# Mutating a nanobody against the MSP domain of Scs2

A leucine, an oily side chain on a strand among lysines, was the most distinctive residue of the site. It belonged to the target, the MSP domain of vesicle-associated membrane protein-associated protein Scs2 from Saccharomyces cerevisiae.

Target sequence: AVEISPDVLVYKSPLTEQSTEYASISNNSDQTIAFKVKTTAPKFYCVRPNAAVVAPGETIQVQVIFLGLTEEPAADFKCRDKFLVITLPSPYDLNGKAVADVWSDLEAEFKQQAISKKIKVKYL

The binder was a nanobody (VHH) of 115 residues, which began as: QLQLVESGGGLVQAGGSMRLSCAASRNIIDYEMGWHRQAPGKQRELVAKIDEDSTDYADSVKGRFTISRDNTKNTVYLQMNSLKVEDTAVYYCAAMDERTFDDYWGQGTQVTVSS

Predicted complex (target, then binder):
């Protein structure tokens, strides 16, 4: 099985400064997978890597870099930013191509085997 | 491919009310739906959004505007009360597929509030 964590990324004050949290993708299956990461708030984050392959039995850490706001939000602000991690089987050698370059081909062949997880964001 | 068509815009007197409708071409249950607006010379801004769990509003419209949805008609509404000249803008219906995060936009409808 493919396991993706956490359910929620938590960024602490000061929210005007850059900080990094991590997501984890574990490939507990017997085939190579590819993943990509989407967000509802691309202006506020840098995700590294935002797409990659994960070999069978491997775990990858994804840096989710919060870039910082121009000013602290109001105390009662509820962050609604979200991330989506999508995985697909990737059983073929990429021959030096990036996952982004082959993603549509993988979707066309393997969409029924996609696994995805939403990750929420919370400010502290 | 989700299509969104807005209707209900037009000219309205300040202090008046107007309801916008957004008809979707498919079932909207798994979508976050919303309204954005763009006033002349300004950037597009969120007005209101709705999903199964909650609604959210821009501070400038809280208490005056209400977003609602009718899933049986695949339609989202924006009730705009106590309209101000500052509410003059093109209003766009938007949808985000909660399963894929794909975004969809309507063509917009003009709302003009006269003094």
């Amino acid at each position: 099985a493919v396991e993706i964590s956490p359910d929620v990324l938590v960024y602490k004050s000061p929210l005007t400064e850059q900080s990094t949290e991590y997501a984890s993708i574990s490939n507990n299956s017997d085939q190579t997978i590819a993943f990509k990461v989407k967000t509802t708030a691309p202006k506020f984050y840098c995700v590294r890597p935002n797409a990659a392959v994960v070999a069978p039995g491997e775990t990858i850490q994804v840096q989710v870099i919060f870039l910082g706001l121009t000013e602290e939000p109001a105390a009662d602000f509820k962050c609604r930013d979200k991330f989506l991690v999508i995985t697909l089987p990737s059983p073929y050698d990429l021959n030096g191509k990036a996952v982004a370059d082959v993603w549509s081909d993988l979707e066309a062949e393997f969409k029924q085997q996609a696994i995805s997880k939403k990750i929420k964001v919370k400010y502290l | 491919q989700l299509q969104l068509v807005e209707s209900g815009g037009g000219l309205v007197q300040a202090g008046g009310s107007m309801r916008l409708s957004c008809a979707a071409s498919r079932n909207i249950i798994d979508y976050e739906m919303g309204w954005h607006r763009q006033a002349p010379g300004k950037q597009r801004e969120l007005v209101a959004k709705i999903d199964e769990d909650s609604t959210d509003y821009a501070d400038s419209v809280k208490g005056r505007f209400t977003i609602s949805r009718d899933n049986t008609k695949n339609t989202v509404y924006l009730q705009m009360n106590s309209l101000k000249v500052e509410d003059t803008a093109v209003y766009y219906c938007a949808a985000m597929d909660e399963r894929t995060f794909d975004d969809y936009w309507g063509q917009g409808t003009q709302v003009t509030v006269s003094s």

All structures and effects on binding described here were computational predictions, and none was measured. Residues were numbered sequentially along each chain, without an antibody numbering scheme. Each candidate was made from the best design so far, called the reference, and compared with it. The first reference was the starting design, which could not be placed reliably on the target.

## K49->E + F101->Q

With K49->E + F101->Q, the binder was predicted to hold the target more loosely. One mutation reversed a charge in CDR2, and the other exchanged an aromatic ring in CDR3 for a polar amide. Neither design had a dependable pose, so contacts could not explain the decline or assign it to either mutation.

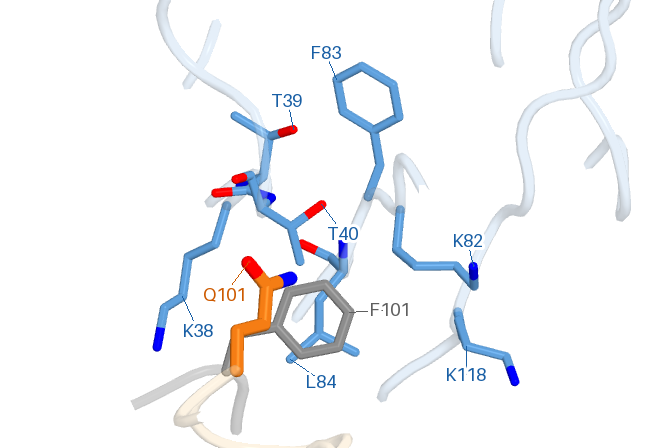
Binder mutation F101->Q, with the old side chain in gray, the new one in orange and target residues, including K38, K82 and L84, in blue. These views use one predicted model apiece and draw its polar contacts as dashes; only those that persist from model to model count as bonds in the text.

## K49->Y + T100->W

The K49->Y + T100->W change seemed to do nothing to computed binding. It added aromatic surface to CDR2 and CDR3, but the binder's placement remained uncertain and no contacts could be read. The starting design stayed the reference.

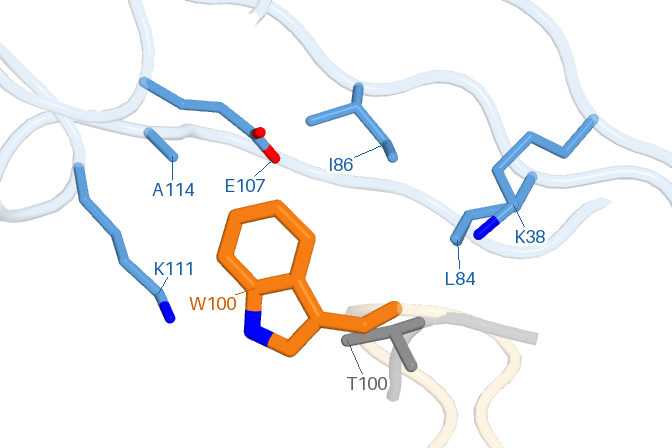
Binder mutation T100->W, with target K38, L84, I86 and A114 among the residues drawn.

## D53->E

Predicted affinity after D53->E showed no real departure from the reference. The mutation kept a negative charge in CDR2 and lengthened its reach by a methylene group. No clear binding mode emerged, and aspartate was retained.

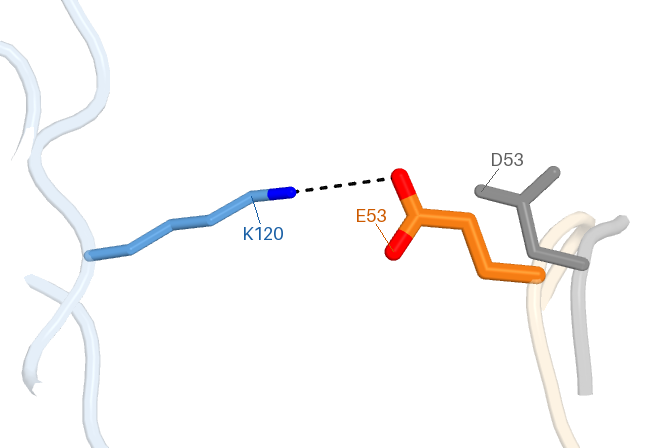
Binder mutation D53->E beside target K120.

## S54->G

Modelled binding after S54->G improved greatly, and this candidate became the reference. The binder now took a definite position, with its CDR3 residue F101 against the target's strands and acidic residues from all three CDRs paired with basic target side chains.

Binder G54 itself, in CDR2, made no consistent contact with the target, so the benefit was probably indirect. Glycine allows backbone angles that are costly for serine, and it may have let the loop present its neighbouring aspartates more favorably.

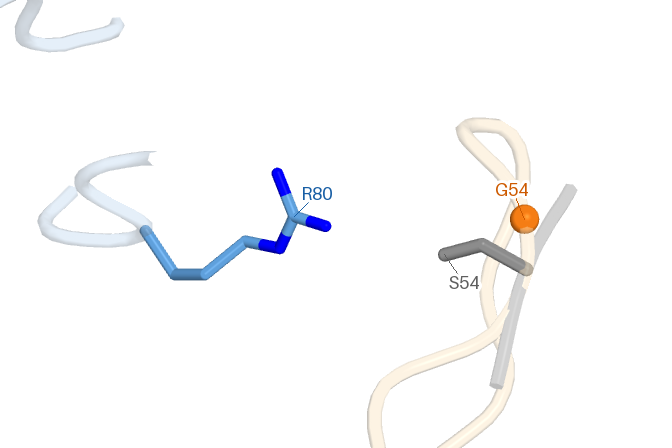
Binder mutation S54->G, shown with target R80.

## E52->F + R99->S

The candidate carrying E52->F + R99->S was predicted to underperform the new reference. Beforehand, binder E52 in CDR2 had no regular partner, and binder R99 in CDR3 only grazed target L84 and S116. Afterwards the pose was uncertain. Such marginal contacts did not account for the loss, and this pair alone could not show which mutation was responsible.

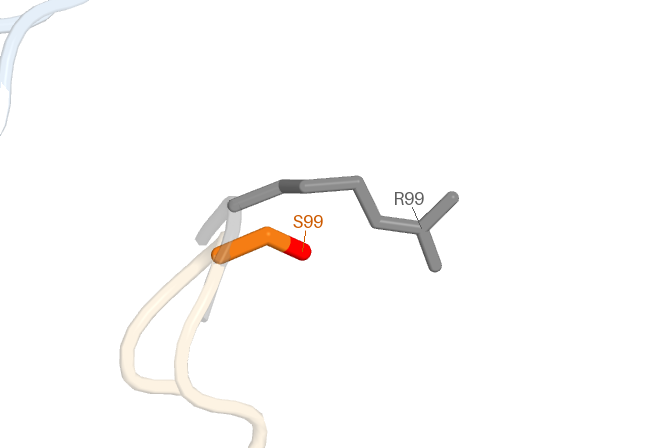
Binder mutation R99->S, with no target residue close enough to be drawn.

## D53->Q

With D53->Q, the binder was expected to bind more loosely. Its aspartate had formed a salt bridge with target K120, whereas the glutamine merely brushed target R80 in a shifted pose. Binder E98 gained a backbone hydrogen bond to target K118, but the salt bridges from binder E32 and D51 to target K82 disappeared, as did that from binder D56 to target R80.

Glutamate had been tolerated here, though in a design without a settled pose. Together, the results suggested that a negative charge at this position helped orient CDR2.

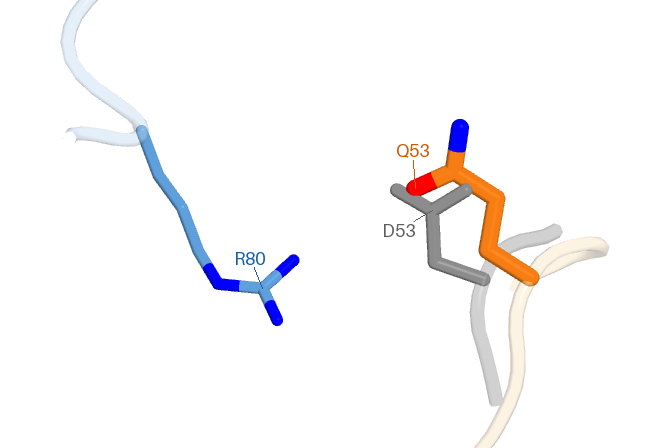
Binder mutation D53->Q near target R80, with the old binder laid onto the new pose.

## R99->S

On its own, R99->S appeared to make little difference to predicted binding and was not kept. The arginine's glancing contact with target L84 and S116 gave way to a backbone hydrogen bond to S116. Binder E52 also gained a salt bridge with target K120, and binder D53 a backbone hydrogen bond to target R80.

The arginine side chain thus looked dispensable, which pointed to E52->F, alone or in combination, as the source of the earlier pair's decline.

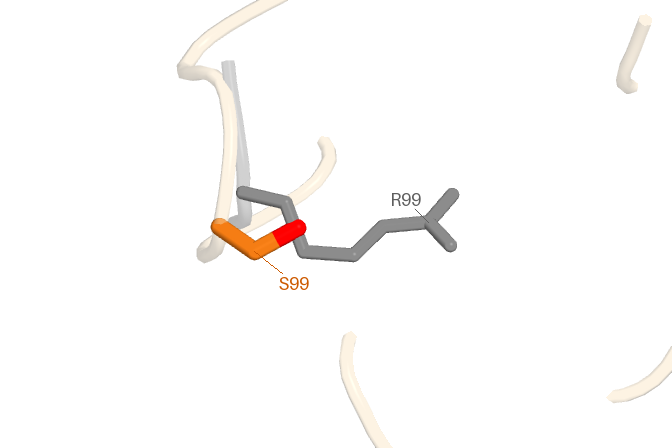
Binder mutation R99->S, without any target residue in drawing range.

## F101->Y

Computed affinity after F101->Y showed a steep decline from the reference. The phenylalanine had nestled against target K38, T39, T40, K82, F83, L84 and K118, where the leucine and the hydrocarbon stems of the lysines offered a plausible seat for a nonpolar ring. With tyrosine, the binder could no longer be placed reliably. The only addition was a hydroxyl, which presumably lacked either room or a hydrogen-bonding partner.

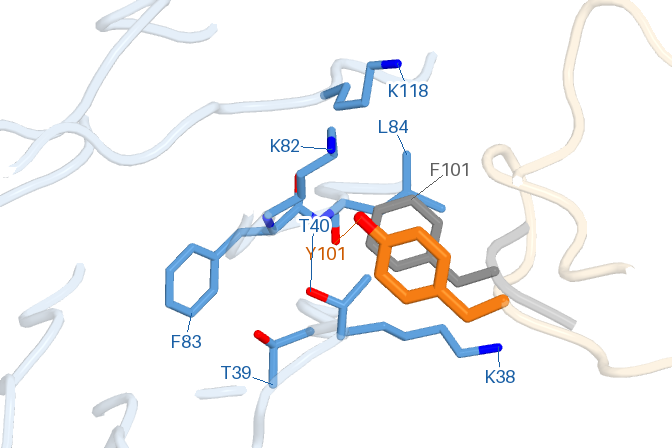
Binder mutation F101->Y among target K38, T39, T40, K82, F83, L84 and K118.

## R99->Y

Binding after R99->Y was reduced, according to the prediction. The arginine's light touch on target L84 and S116 was replaced by an ill-defined complex. Since serine had been accepted, losing the positive charge was an unlikely cause. A broad, stiff ring may have suited this part of CDR3 less well than a small or flexible side chain.

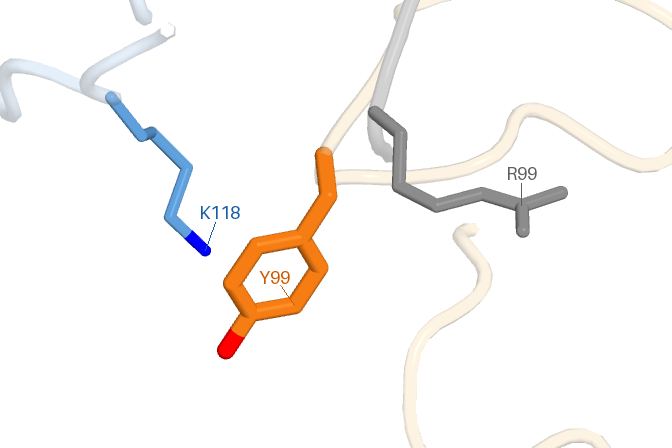
Binder mutation R99->Y, shown with target K118.

## F101->L

The F101->L candidate fell far short of the reference in the modelling. Leucine kept the position hydrophobic, yet the pose built around the ring's packing on target L84 and its neighbours did not persist. Greasiness alone was apparently insufficient, perhaps because a shorter, branched side chain could not fill the space of a flat ring.

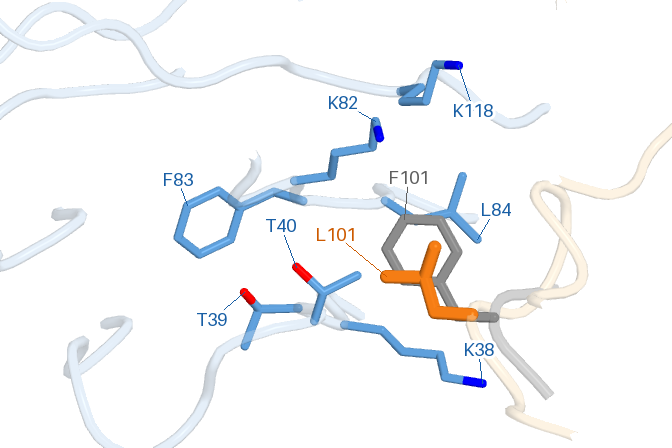
Binder mutation F101->L among target residues including T40, F83 and L84.

## E98->D

With E98->D, the binder was predicted to hold the target slightly more tightly, and the mutation joined S54G's glycine in the reference. The CDR3 glutamate had formed salt bridges with target K82 and K118. The shorter aspartate kept only the link to K118, while binder E52 gained a salt bridge with target K120. The small advantage may have come from a better arrangement of the same charges.

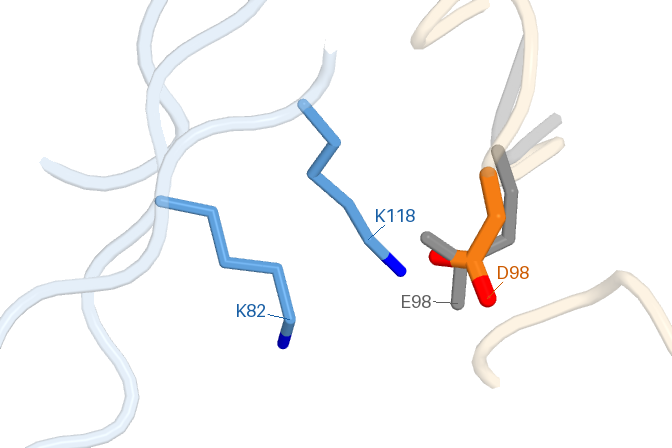
Binder mutation E98->D beside target K82 and K118.

## D98->Y + D102->L

The D98->Y + D102->L change seemed to hurt computed binding badly. In the reference, binder D98 had paired with target K118 and binder D102 with target K38, on either side of the CDR3 phenylalanine. Without these carboxylates, no trustworthy pose remained. Lost charge pairing was a likely cause, although the added bulk and the share of each mutation could not be separated.

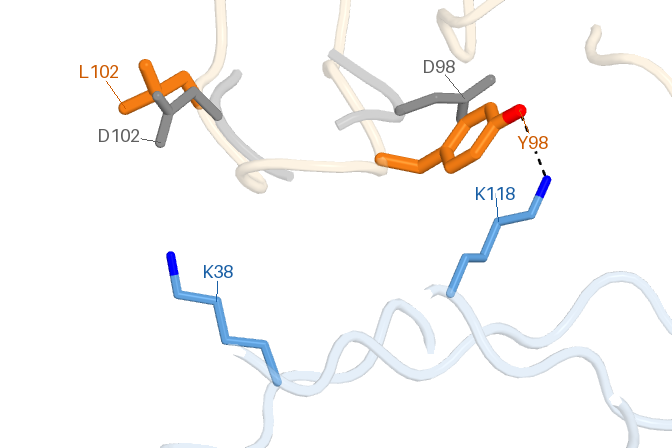
Binder mutations D98->Y + D102->L with target K38 and K118.

## D51->L + M96->I

Expected affinity after D51->L + M96->I stayed about level with the reference, and neither mutation was carried forward. Binder position 51 in CDR2 traded a salt bridge with target K82 for packing against target R80. In CDR3, isoleucine rested on target T40 as methionine had.

Elsewhere, binder D53 switched its salt bridge from target K120 to R80, and binder E52 lost its bridges to target K118 and K120. Binder R44 gained a backbone hydrogen bond to target K43, while binder D59 came close to the like charge of target E71. These gains and losses may have roughly cancelled.

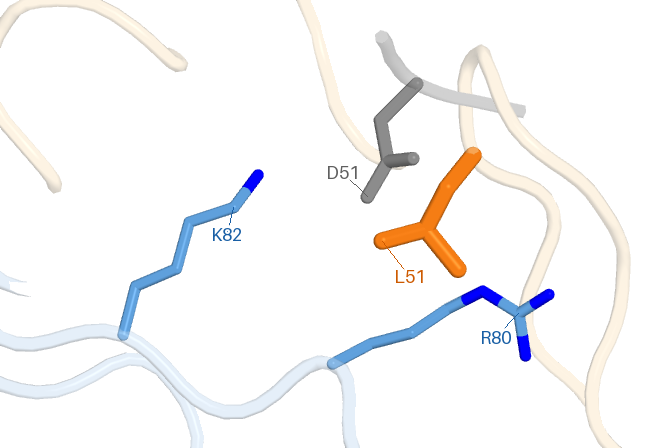
Binder mutation D51->L beside target R80 and K82.

## D51->Y + T100->W

Predicted binding improved after D51->Y + T100->W, and both mutations entered the reference. Binder Y51 lay against target R80, giving up the aspartate's salt bridge with target K82. Binder W100 kept the threonine's backbone hydrogen bond to target K38 and added packing on target I86, A114 and S116.

Binder D53 again moved from target K120 to R80, and binder E52 again lost its bridges to target K118 and K120. Binder D98 gained a salt bridge with target K82, and binder R99 a backbone hydrogen bond to target S116.

Aromatic rings pack well on arginine, and an indole can cover nonpolar surface beyond the reach of threonine, so either mutation could have contributed. Neither was isolated. T100->W had brought no gain alongside K49->Y in the starting design, so any benefit probably depended on the surrounding sequence.

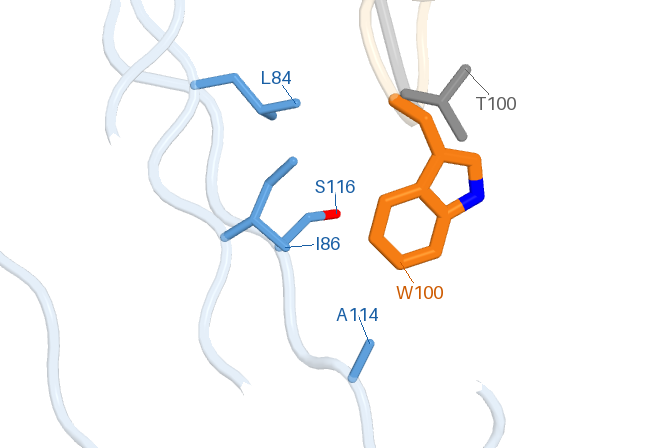
Binder mutation T100->W with target L84, I86, A114 and S116.

## E32->L + M96->W

The E32->L + M96->W candidate was computed to perform far below the reference. Binder E32 in CDR1 had formed a salt bridge with target K82, and binder M96 had leaned on target T40. The mutant had no well-defined placement. Removal of the charge, crowding by the much larger tryptophan, or both could have been responsible.

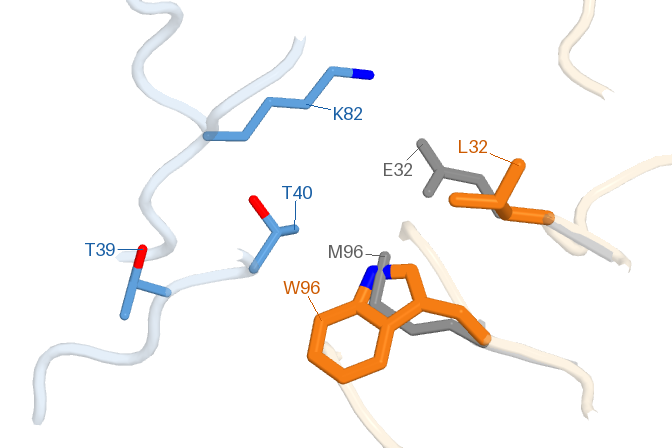
Binder mutations E32->L + M96->W with target T39, T40 and K82.

## D56->W + W100->Y

With D56->W + W100->Y, the binder was predicted to bind far more loosely. The first mutation removed the CDR2 carboxylate that had paired with target R80. The second put a smaller, more polar ring where the indole had covered target I86, A114 and S116. Either loss might have mattered, but the resulting pose was too doubtful to interpret.

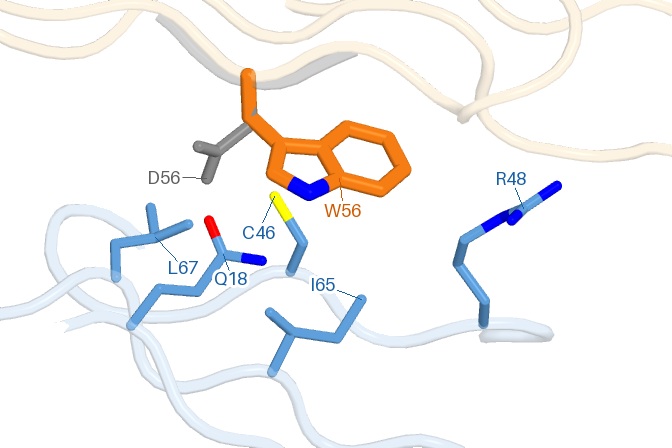
Binder mutation D56->W with target Q18, C46, R48, I65 and L67, the old binder laid onto the new pose.

## Y51->W + F101->M

The Y51->W + F101->M change appeared to damage modelled binding severely. It enlarged the ring resting on target R80 and put a flexible chain in place of binder F101, which had combined its extensive packing with a backbone hydrogen bond to target K38. No credible pose survived. Earlier single mutations made the loss of phenylalanine the likelier cause, without clearing Y51->W.

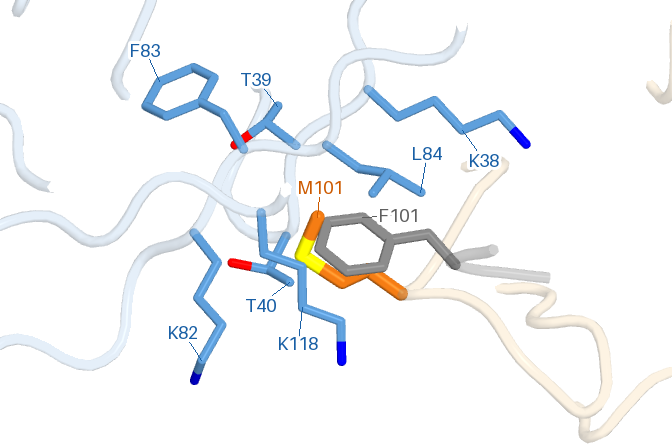
Binder mutation F101->M among target residues including K38, K82, L84 and K118.

## F101->L alongside Y51 and W100

Predicted affinity after F101->L, now made in the more aromatic reference, declined sharply. The binder again lacked a reliable placement once the ring that had packed among target K38, L84 and their neighbours was gone. The added contacts of binder Y51 and W100 evidently could not compensate, and the reference stood.

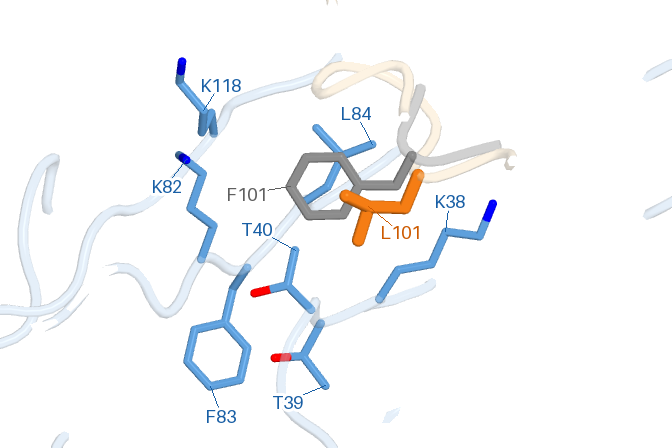
Binder mutation F101->L with target K38, T39, T40, K82, F83, L84 and K118.

## D51->Y + S54->G + E98->D + T100->W

The best design overall carried D51->Y + S54->G + E98->D + T100->W. It was predicted to bind far better than the starting design, although confidence in its modelled interface was only moderate.

Final sequence: QLQLVESGGGLVQAGGSMRLSCAASRNIIDYEMGWHRQAPGKQRELVAKIYEDGTDYADSVKGRFTISRDNTKNTVYLQMNSLKVEDTAVYYCAAMDDRWFDDYWGQGTQVTVSS

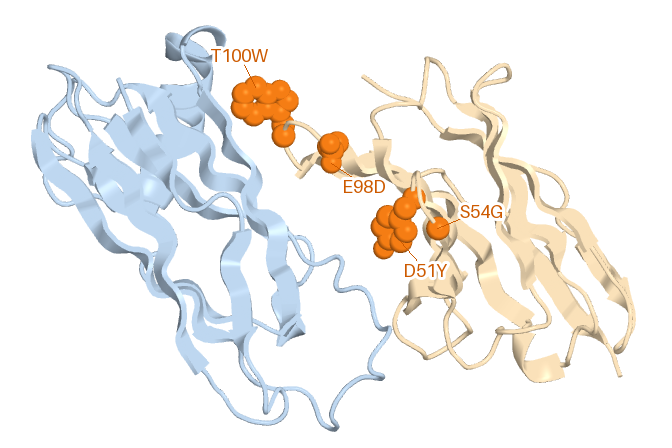
The whole final complex, with the target in pale blue, the binder in pale orange and the side chains that differ from the start as orange spheres.

## What the predictions favored

The predictions favored an aromatic centre bordered by acidic side chains. Binder F101 formed that centre, packing on target K38 to T40, K82 to L84, and K118. Beside it, binder W100 extended the packing to target I86, A114 and S116, and binder M96 rested on target T40. Backbone hydrogen bonds tied binder residues 99 to 101 to target S116 and K38. In CDR2, glycine was strongly preferred to serine at position 54, probably for loop shape. Binder Y51 lay against target R80, though it and W100 were supported only as a pair.

The acidic border matched the target's basic residues. Binder E32 paired with target K82, binder D53 with target K78 and R80, binder D56 with target R80, binder D98 with target K82 and K118, and binder D102 with target K38. Aspartate had a slight edge over glutamate at binder position 98.

The clearest change to avoid was replacing binder F101, even with tyrosine or leucine. The predictions also disfavored glutamine at binder position 53 and tyrosine at 99, where serine was tolerated. Candidates that put hydrophobic or aromatic residues in place of binder E32, E52, D56, D98 or D102 fared worse too, although each carried a second mutation. Binder D51 was the one acid given up without a predicted penalty, in candidates where its replacement packed against target R80.